The starting design is a nanobody modelled against an IrrE N-terminal-like domain-containing protein from Candidatus Pacearchaeota, possibly a single domain of it. Every statement about binding here rests on predicted structures and computed rankings, with nothing measured.

Target sequence: MGVYQGYQIFMRHHGKVIPLSLQEGHSGFFEVIRSIDIIAIGVNESLTQPEKVKTIIHEFVHLGIEREHIFGDYNSNPFNNMDKNDFTRYEENVESLTQDIYNCQPRFVEHIMQRFLRKD

Starting nanobody: QVQLQESGGGLVQAGGSLRLSCAVSGITFSGSNMYWYRQAPGKQRELVAIITPKGIKLYADSAKGRFTISRDNTKNTVYLQMDNLKPEDTAVYYCNADWRLESYWGQGTQVTVSS

In silico complex, binder last:
Amino acid sequence: MGVYQGYQIFMRHHGKVIPLSLQEGHSGFFEVIRSIDIIAIGVNESLTQPEKVKTIIHEFVHLGIEREHIFGDYNSNPFNNMDKNDFTRYEENVESLTQDIYNCQPRFVEHIMQRFLRKD
Amino acid sequence: QVQLQESGGGLVQAGGSLRLSCAVSGITFSGSNMYWYRQAPGKQRELVAIITPKGIKLYADSAKGRFTISRDNTKNTVYLQMDNLKPEDTAVYYCNADWRLESYWGQGTQVTVSS
């Protein structure tokens, strides 16, 4: 479940990975551009290639978990209405899943690298 | 209540530049996707550029390398810098905002590029 559902949703909705200049400590995010059916993942361009792969996987985990809400009203989305403690726990869980996938799913990791990132 | 007002259009020679502005009120501008569309006479309206709240920018193929979208959240304004203009860029340019599952449109500004 989780990450593969997020990947499938991303690809079905014309997913784009976009390098961005972000603040130190900010790795990436996703945004939904509903009116033209695009999901975009912004990735901090200063990250190393392994960090970029982990960032993309992290956003796929978010997409998978949040899937029933990402095309709805922003204010009624429960993932946009978490208090700080709940959000921190949620992000820690997403990061833990991300690390597990990165370490245990090498074919998927290689696929992400080949599909969305240039070879070094 | 919601208002989008484009400005900066006009007549320019091919190879020239224009900067369009769109002032927005009645929504939370910093949280909205902002778009530029254009429509030439007898043609369908087409997307030109998008800027998201977090700064992702997307362009139609016809605009890449020549047009730049930007936003100033302190002025609730989105911009389209258009460089190296061509006669085929002649159209009415529309500002569009995507907010709370609704779509809001300006009345447009005419851009005319002469050869």

Numbering runs sequentially along each chain, without an antibody scheme. CDR2 makes most of the contacts, laying Ile50, Thr52, Lys54, Ile56 and Leu58 across a sheet that carries target Phe29, Glu31 and Ile33. In CDR1, Tyr35 reaches target Ile33 and Ser35, while Leu101 in CDR3 meets the target's loops at Arg34 and Gly72.

## Round 1: Ile56Leu + Leu101Gly

Ile56 rests on target Phe29 and Ala40, and Leu101 on target Arg34 and Gly72. With both mutated, the design ranks far worse than the start. Leu56 keeps both partners and adds target Ile18, whereas Gly101 holds no lasting contact. Losing that CDR3 side chain is a plausible cause, though neither mutation is tested alone.

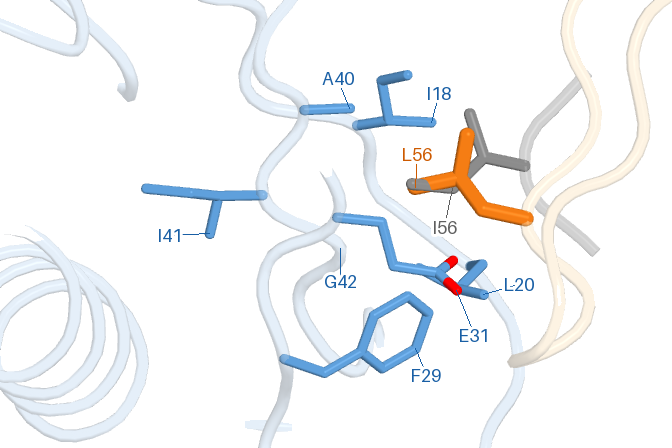
Ile56Leu near target Ile18, Phe29 and Ala40, with the old side chain gray, the new one orange and target residues blue. Only one of the repeated predictions is pictured each time, with dashes for its possible hydrogen bonds; the discussion ignores those that don't recur across predictions.

## Round 2: Asn33Met + Leu101Tyr

The binder's Asn33 only grazes target Val32 and Ile33, while Leu101 lies against target Arg34 and Gly72. This pair is predicted to destabilize the complex severely. The variant cannot be placed reliably, so crowding by the larger side chains is only a guess.

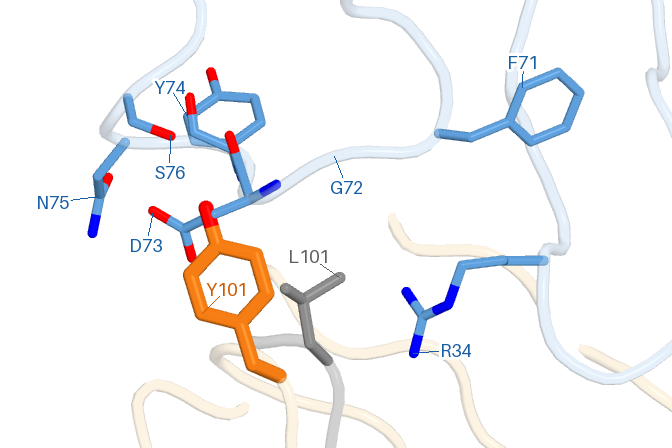
Leu101Tyr, laid onto the earlier pose, near target Arg34, Gly72 and Tyr74.

## Round 3: Pro53Trp + Glu102Ser

Pro53 brushes target Glu31, and Glu102 has no consistent partner. The variant ranks far worse. Its binding mode is uncertain, but exchanging a rigid proline for a bulky tryptophan may disturb the CDR2 turn.

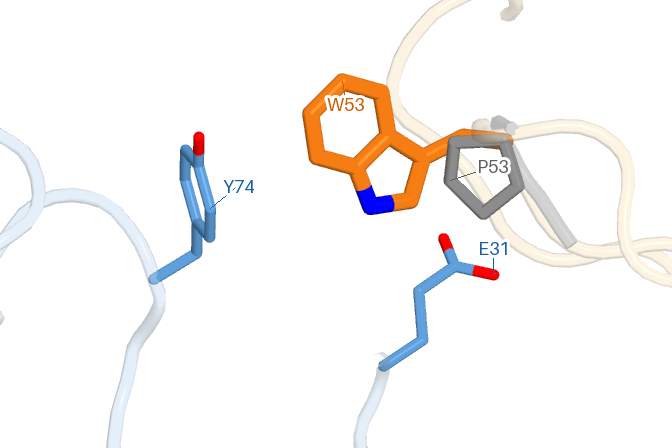
Pro53Trp near target Glu31 and Tyr74.

## Round 4: Asp98Glu + Leu101Asp

In CDR3, Asp98 hardly reaches target Ser35, and Leu101 offers target Arg34 and Gly72 only a hydrophobic surface. Together the mutations are expected to enhance affinity, and this design becomes the current lead.

The longer Glu98 hydrogen-bonds to target Ser35 and to the backbone of Arg34 and Ser35. Asp101 forms a salt bridge with target Arg34 and a hydrogen bond to the Tyr74 backbone, while the binder's Arg100 settles against that tyrosine. These polar pairings probably outweigh the repulsion between Asp101 and nearby target Asp73, although the credit cannot be divided between the mutations.

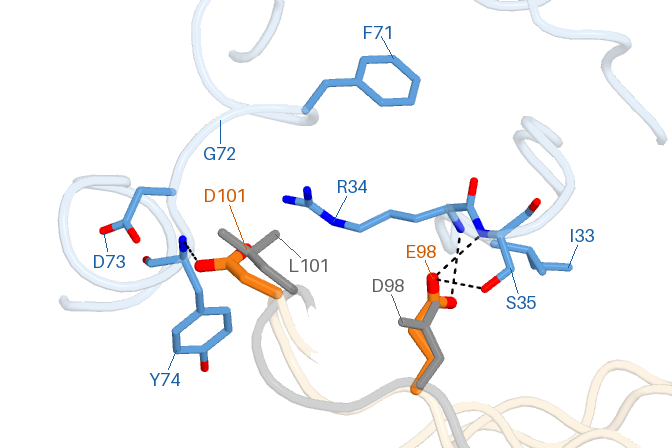
Asp98Glu + Leu101Asp near target Arg34, Ser35, Asp73 and Tyr74.

## Round 5: Asn33Thr

In the current lead, Asn33 of CDR1 hydrogen-bonds to the backbone of target Val32. Threonine here ranks better and is carried forward. The contacts do not explain why: Thr33 merely skims target Ile33, and Glu98 loses both of its hydrogen bonds to the target backbone.

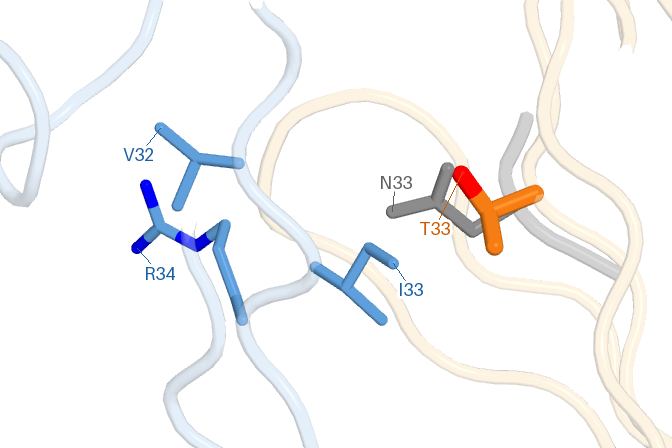
Asn33Thr near target Val32, Ile33 and Arg34.

## Round 6: Thr33Ser + Arg100Gln

Thr33 sits lightly beside target Ile33, and Arg100 lies against target Tyr74. Mutating both is expected to reduce affinity sharply. Ser33 makes no persistent contact, Gln100 only grazes target Asn75, and the binder shifts, shedding contacts with target Lys16, Arg34 and Asp73. Arginine's long, flat-tipped side chain may have steadied CDR3 against the aromatic ring, though the missing threonine methyl could also matter.

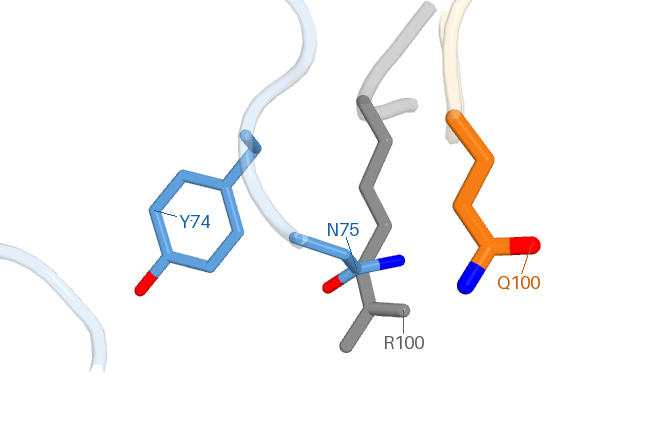
Arg100Gln near target Tyr74 and Asn75.

## Round 7: Lys54Leu + Asp101Gln

Lys54 lies along target Phe29 and Glu31, with a backbone hydrogen bond to the latter, and Asp101 pairs with target Arg34. The double mutant ranks worse than the current lead. Leu54 preserves the lysine's contacts, and Gln101 hydrogen-bonds to the backbone of target Gly72 and Tyr74, but the salt bridge is gone. Both mutations remove a charge near an opposite one, which may account for the drop.

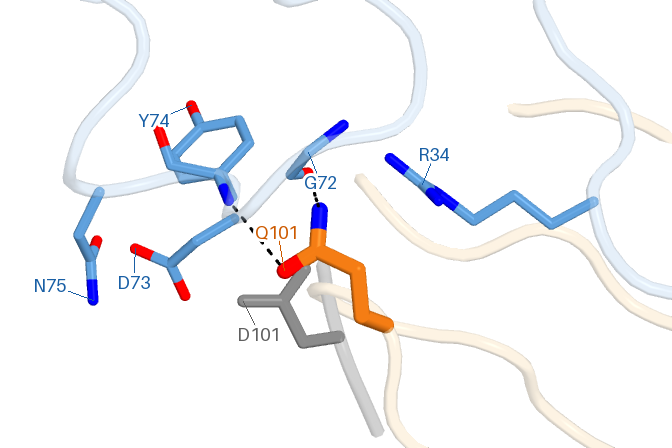
Asp101Gln near target Arg34, Gly72 and Tyr74.

## Round 8: Tyr35Glu + Lys54Arg

The binder's Tyr35 covers target Ile33 and Ser35, while Lys54 runs beside target Phe29 and Glu31 without a salt bridge. The pair is predicted to stabilize the complex, giving a new current lead.

Arg54 keeps the old contacts and adds a salt bridge to target Glu31 and a hydrogen bond to the Phe30 backbone. Glu35 trades ring packing for a hydrogen bond to target Ser35, and Glu98 loses touch with target Arg34. Arginine's reach and multiple hydrogen-bond donors are an attractive explanation, but Glu35 may contribute too.

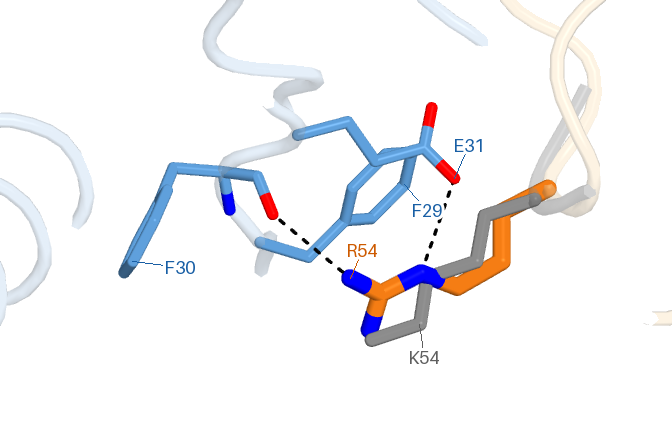
Lys54Arg near target Phe29, Phe30 and Glu31.

## Round 9: Thr52Ala + Pro53Ala

Thr52 hydrogen-bonds to target Glu31 and nestles against Ile33, while Pro53 is at the fringe of that glutamate. Two alanines here rank worse. Ala52 retains the packing and Ala53 gains a backbone hydrogen bond to target Glu31, but the threonine's hydrogen bond and the Arg54 salt bridge both disappear. The hydroxyl and the proline may help keep these groups aligned.

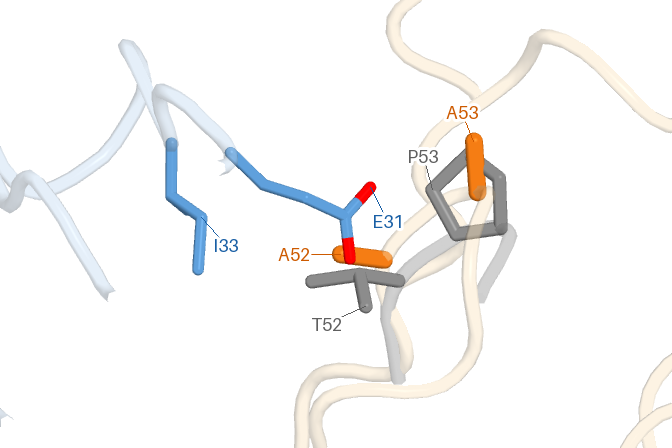
Thr52Ala + Pro53Ala near target Glu31 and Ile33.

## Round 10: Thr52Asn + Arg54Tyr

Thr52 and Arg54 both engage target Glu31, through a hydrogen bond and a salt bridge respectively. Replacing them is expected to reduce affinity greatly. No dependable pose emerges, so disruption of the network around that glutamate remains an inference.

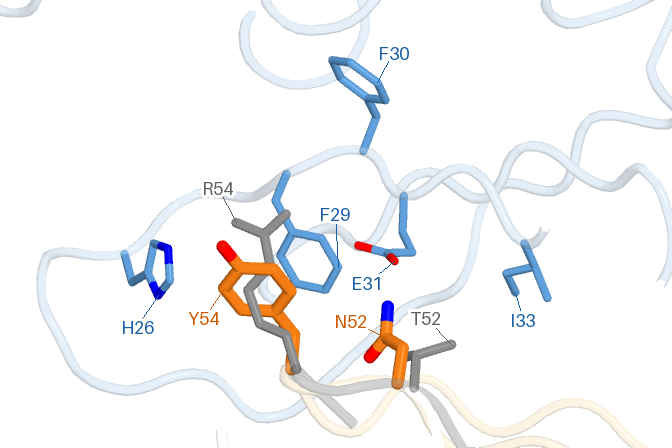
Thr52Asn + Arg54Tyr near target Phe29, Glu31 and Ile33.

## Round 11: Ile56Asn

Ile56 fills a hydrophobic patch formed by target Phe29 and Ala40. Asparagine at this position is predicted to destabilize the complex markedly. Asn56 still touches target Phe29 but hydrogen-bonds to Glu31, and the whole binder moves. Ile50, Thr52 and Arg54 lose their packing with target Ile36, Ile33 and Phe29 respectively, and new contacts with Asp73, Tyr74 and Asn80 do not compensate. A nonpolar side chain here probably holds CDR2 in register.

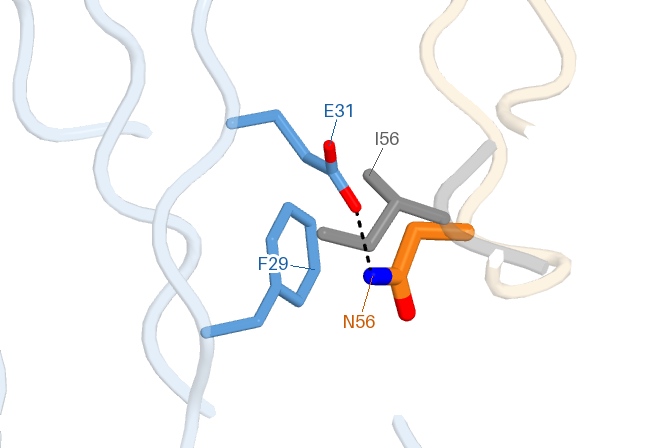
Ile56Asn, with the old binder laid onto the new pose, near target Phe29 and Glu31.

## Round 12: Arg54Lys + Asp101Arg

Arg54 bonds to target Glu31 and the Phe30 backbone. Asp101 now lacks its earlier salt bridge, but still lies against target Asp73 and Tyr74 and hydrogen-bonds to the latter's backbone. The variant ranks worse.

Lys54 gives up the salt bridge and the bond to target Phe30. Arg101 loses the hydrogen bond to target Tyr74 and brings its positive charge close to Arg34, while Leu58 and Arg100 each lose a contact. Either mutation could be responsible.

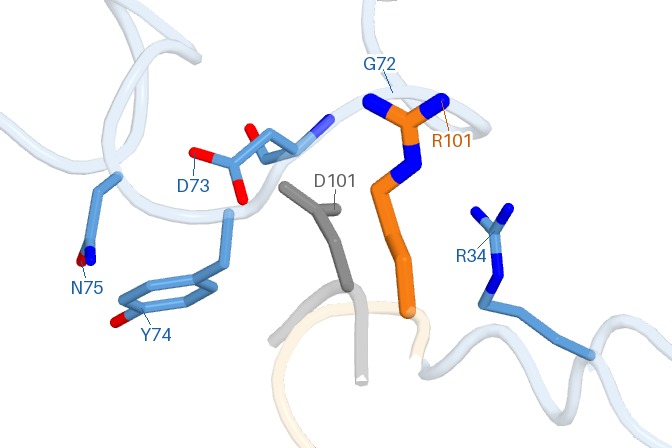
Asp101Arg near target Arg34, Asp73 and Tyr74.

## Round 13: Arg54Phe

Arg54 combines packing against target Phe29 with polar bonds to Phe30 and Glu31. On its own, phenylalanine is expected to reduce affinity. The packing and the backbone hydrogen bond to target Glu31 survive, while the salt bridge and the bond to Phe30 do not. This suggests that arginine's charged tip matters beyond simply filling space.

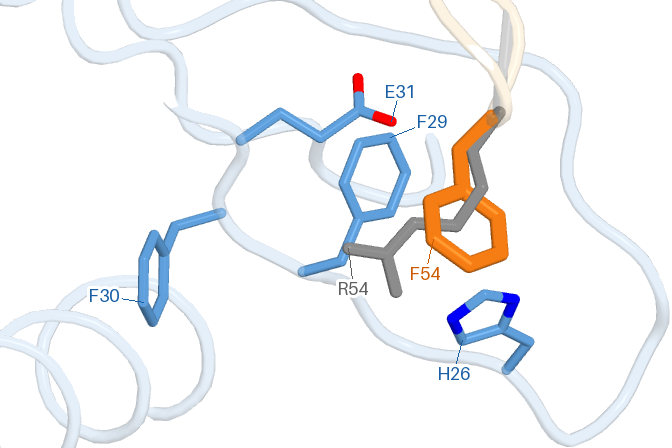
Arg54Phe near target Phe29, Phe30 and Glu31.

## Round 14: Ile50Val + Thr52Asp

Ile50 sits against target Ile33 and Ile36, and Thr52 hydrogen-bonds to target Glu31. The combination ranks far worse. With no trustworthy placement to inspect, the likely suspects are an aspartate repelling that glutamate and a valine too short to maintain the packing.

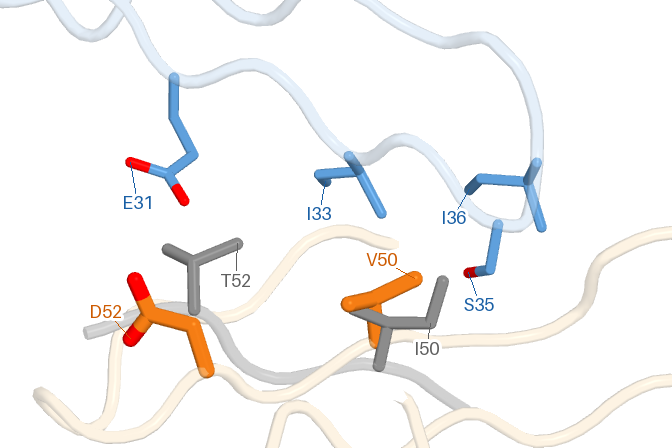
Ile50Val + Thr52Asp near target Glu31, Ile33 and Ile36.

## Round 15: Leu58Ile

Leu58 contacts target Lys16 and Ile33 in the current lead. Its isomer ranks about the same and is not carried forward. Ile58 keeps target Ile33 and exchanges Lys16 for Ile36, apparently an even trade between similar hydrophobic contacts.

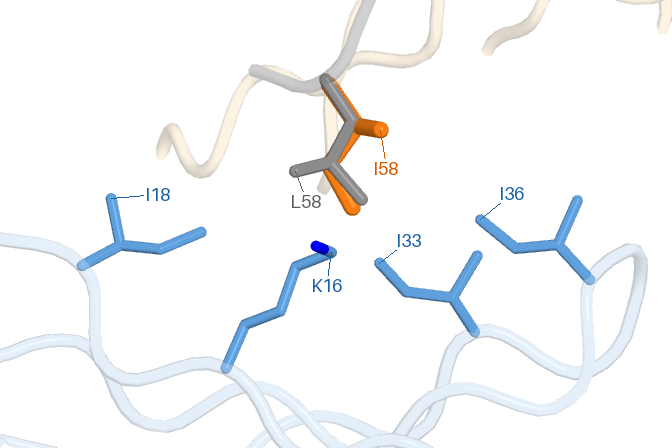
Leu58Ile near target Lys16, Ile33 and Ile36.

## Round 16: Pro53Asp

Pro53 makes only glancing contact with target Glu31. Aspartate in its place is predicted to destabilize the complex. The new carboxylate sits close to that glutamate, so repulsion is a likely cause, perhaps compounded by losing proline's rigidity.

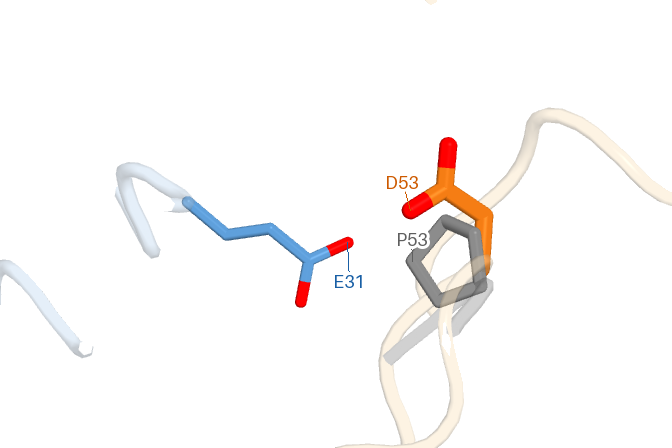
Pro53Asp near target Glu31.

## Round 17: Pro53Ile + Ile56Arg

Pro53 borders target Glu31, and Ile56 leans on target Phe29 and Ala40. A large reduction in affinity is expected from this pair. The pose is too uncertain to read, but a long, charged arginine seems ill suited to the hydrophobic patch, and the turn again loses its proline.

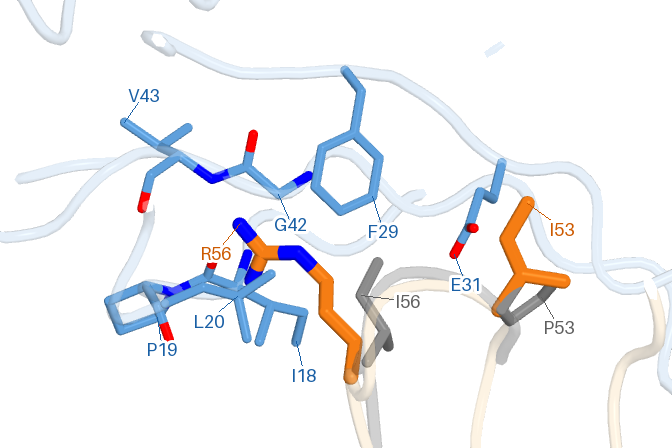
Pro53Ile + Ile56Arg, laid onto the earlier pose, near target Ile18, Leu20, Phe29 and Glu31.

## Round 18: Glu35Asn + Pro53Asn

The binder's Glu35 hydrogen-bonds to target Ser35, and Pro53 just reaches target Glu31. With asparagine at both positions, the design ranks far worse. Each makes only faint contact, and the Arg54 salt bridge is lost, although Glu98 gains hydrogen bonds to target Ser35. That bridge also vanished in round 9, hinting that the proline helps position the arginine.

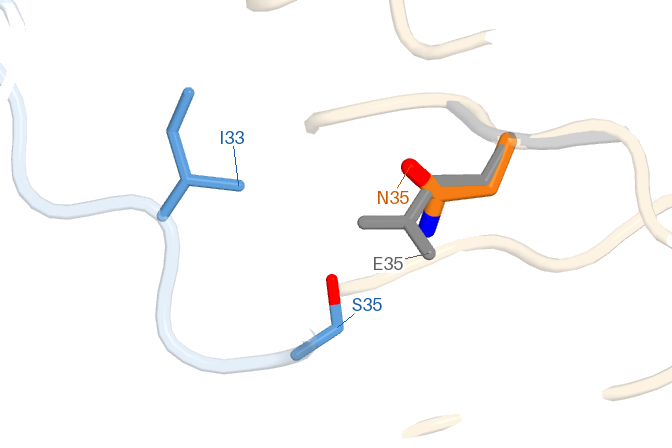
Glu35Asn near target Ile33 and Ser35.

## What this target wants

The best design is the one from round 8, carrying Asn33Thr + Tyr35Glu + Lys54Arg + Asp98Glu + Leu101Asp. It ranks far better than the start, and its interface is predicted with confidence.

Final nanobody: QVQLQESGGGLVQAGGSLRLSCAVSGITFSGSTMEWYRQAPGKQRELVAIITPRGIKLYADSAKGRFTISRDNTKNTVYLQMDNLKPEDTAVYYCNAEWRDESYWGQGTQVTVSS

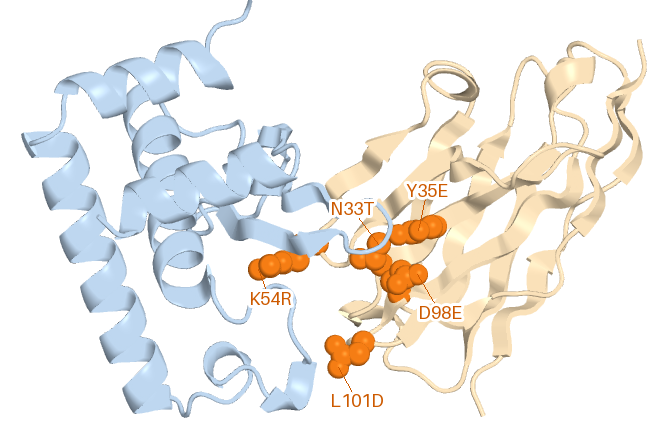
The final complex, with the target pale blue, the binder pale orange and side chains that differ from the start as orange spheres.

The predictions favor a CDR2 that combines hydrophobic packing with polar bonds to target Glu31. Binder Ile50 and Ile56 cover target Ile33, Ile36, Phe29 and Ala40, and position 58 accepts leucine or isoleucine. Thr52 and Arg54 engage the glutamate, with Pro53 probably shaping the turn between them, since every variant lacking it ranks worse.

Along the target's loops, the predictions favor binder Glu35 and Glu98 beside target Ser35, and Arg100 and Asp101 against target Tyr74, although these preferences come from paired mutations. Threonine is preferred to asparagine at binder position 33 for reasons that remain unclear.

The computed rankings argue against a polar or charged residue at binder position 56, acidic side chains at 52 or 53, and giving up the arginine at 54. Position 101 fares best with aspartate, and variants carrying glycine, tyrosine, glutamine or arginine there all rank below the design they came from.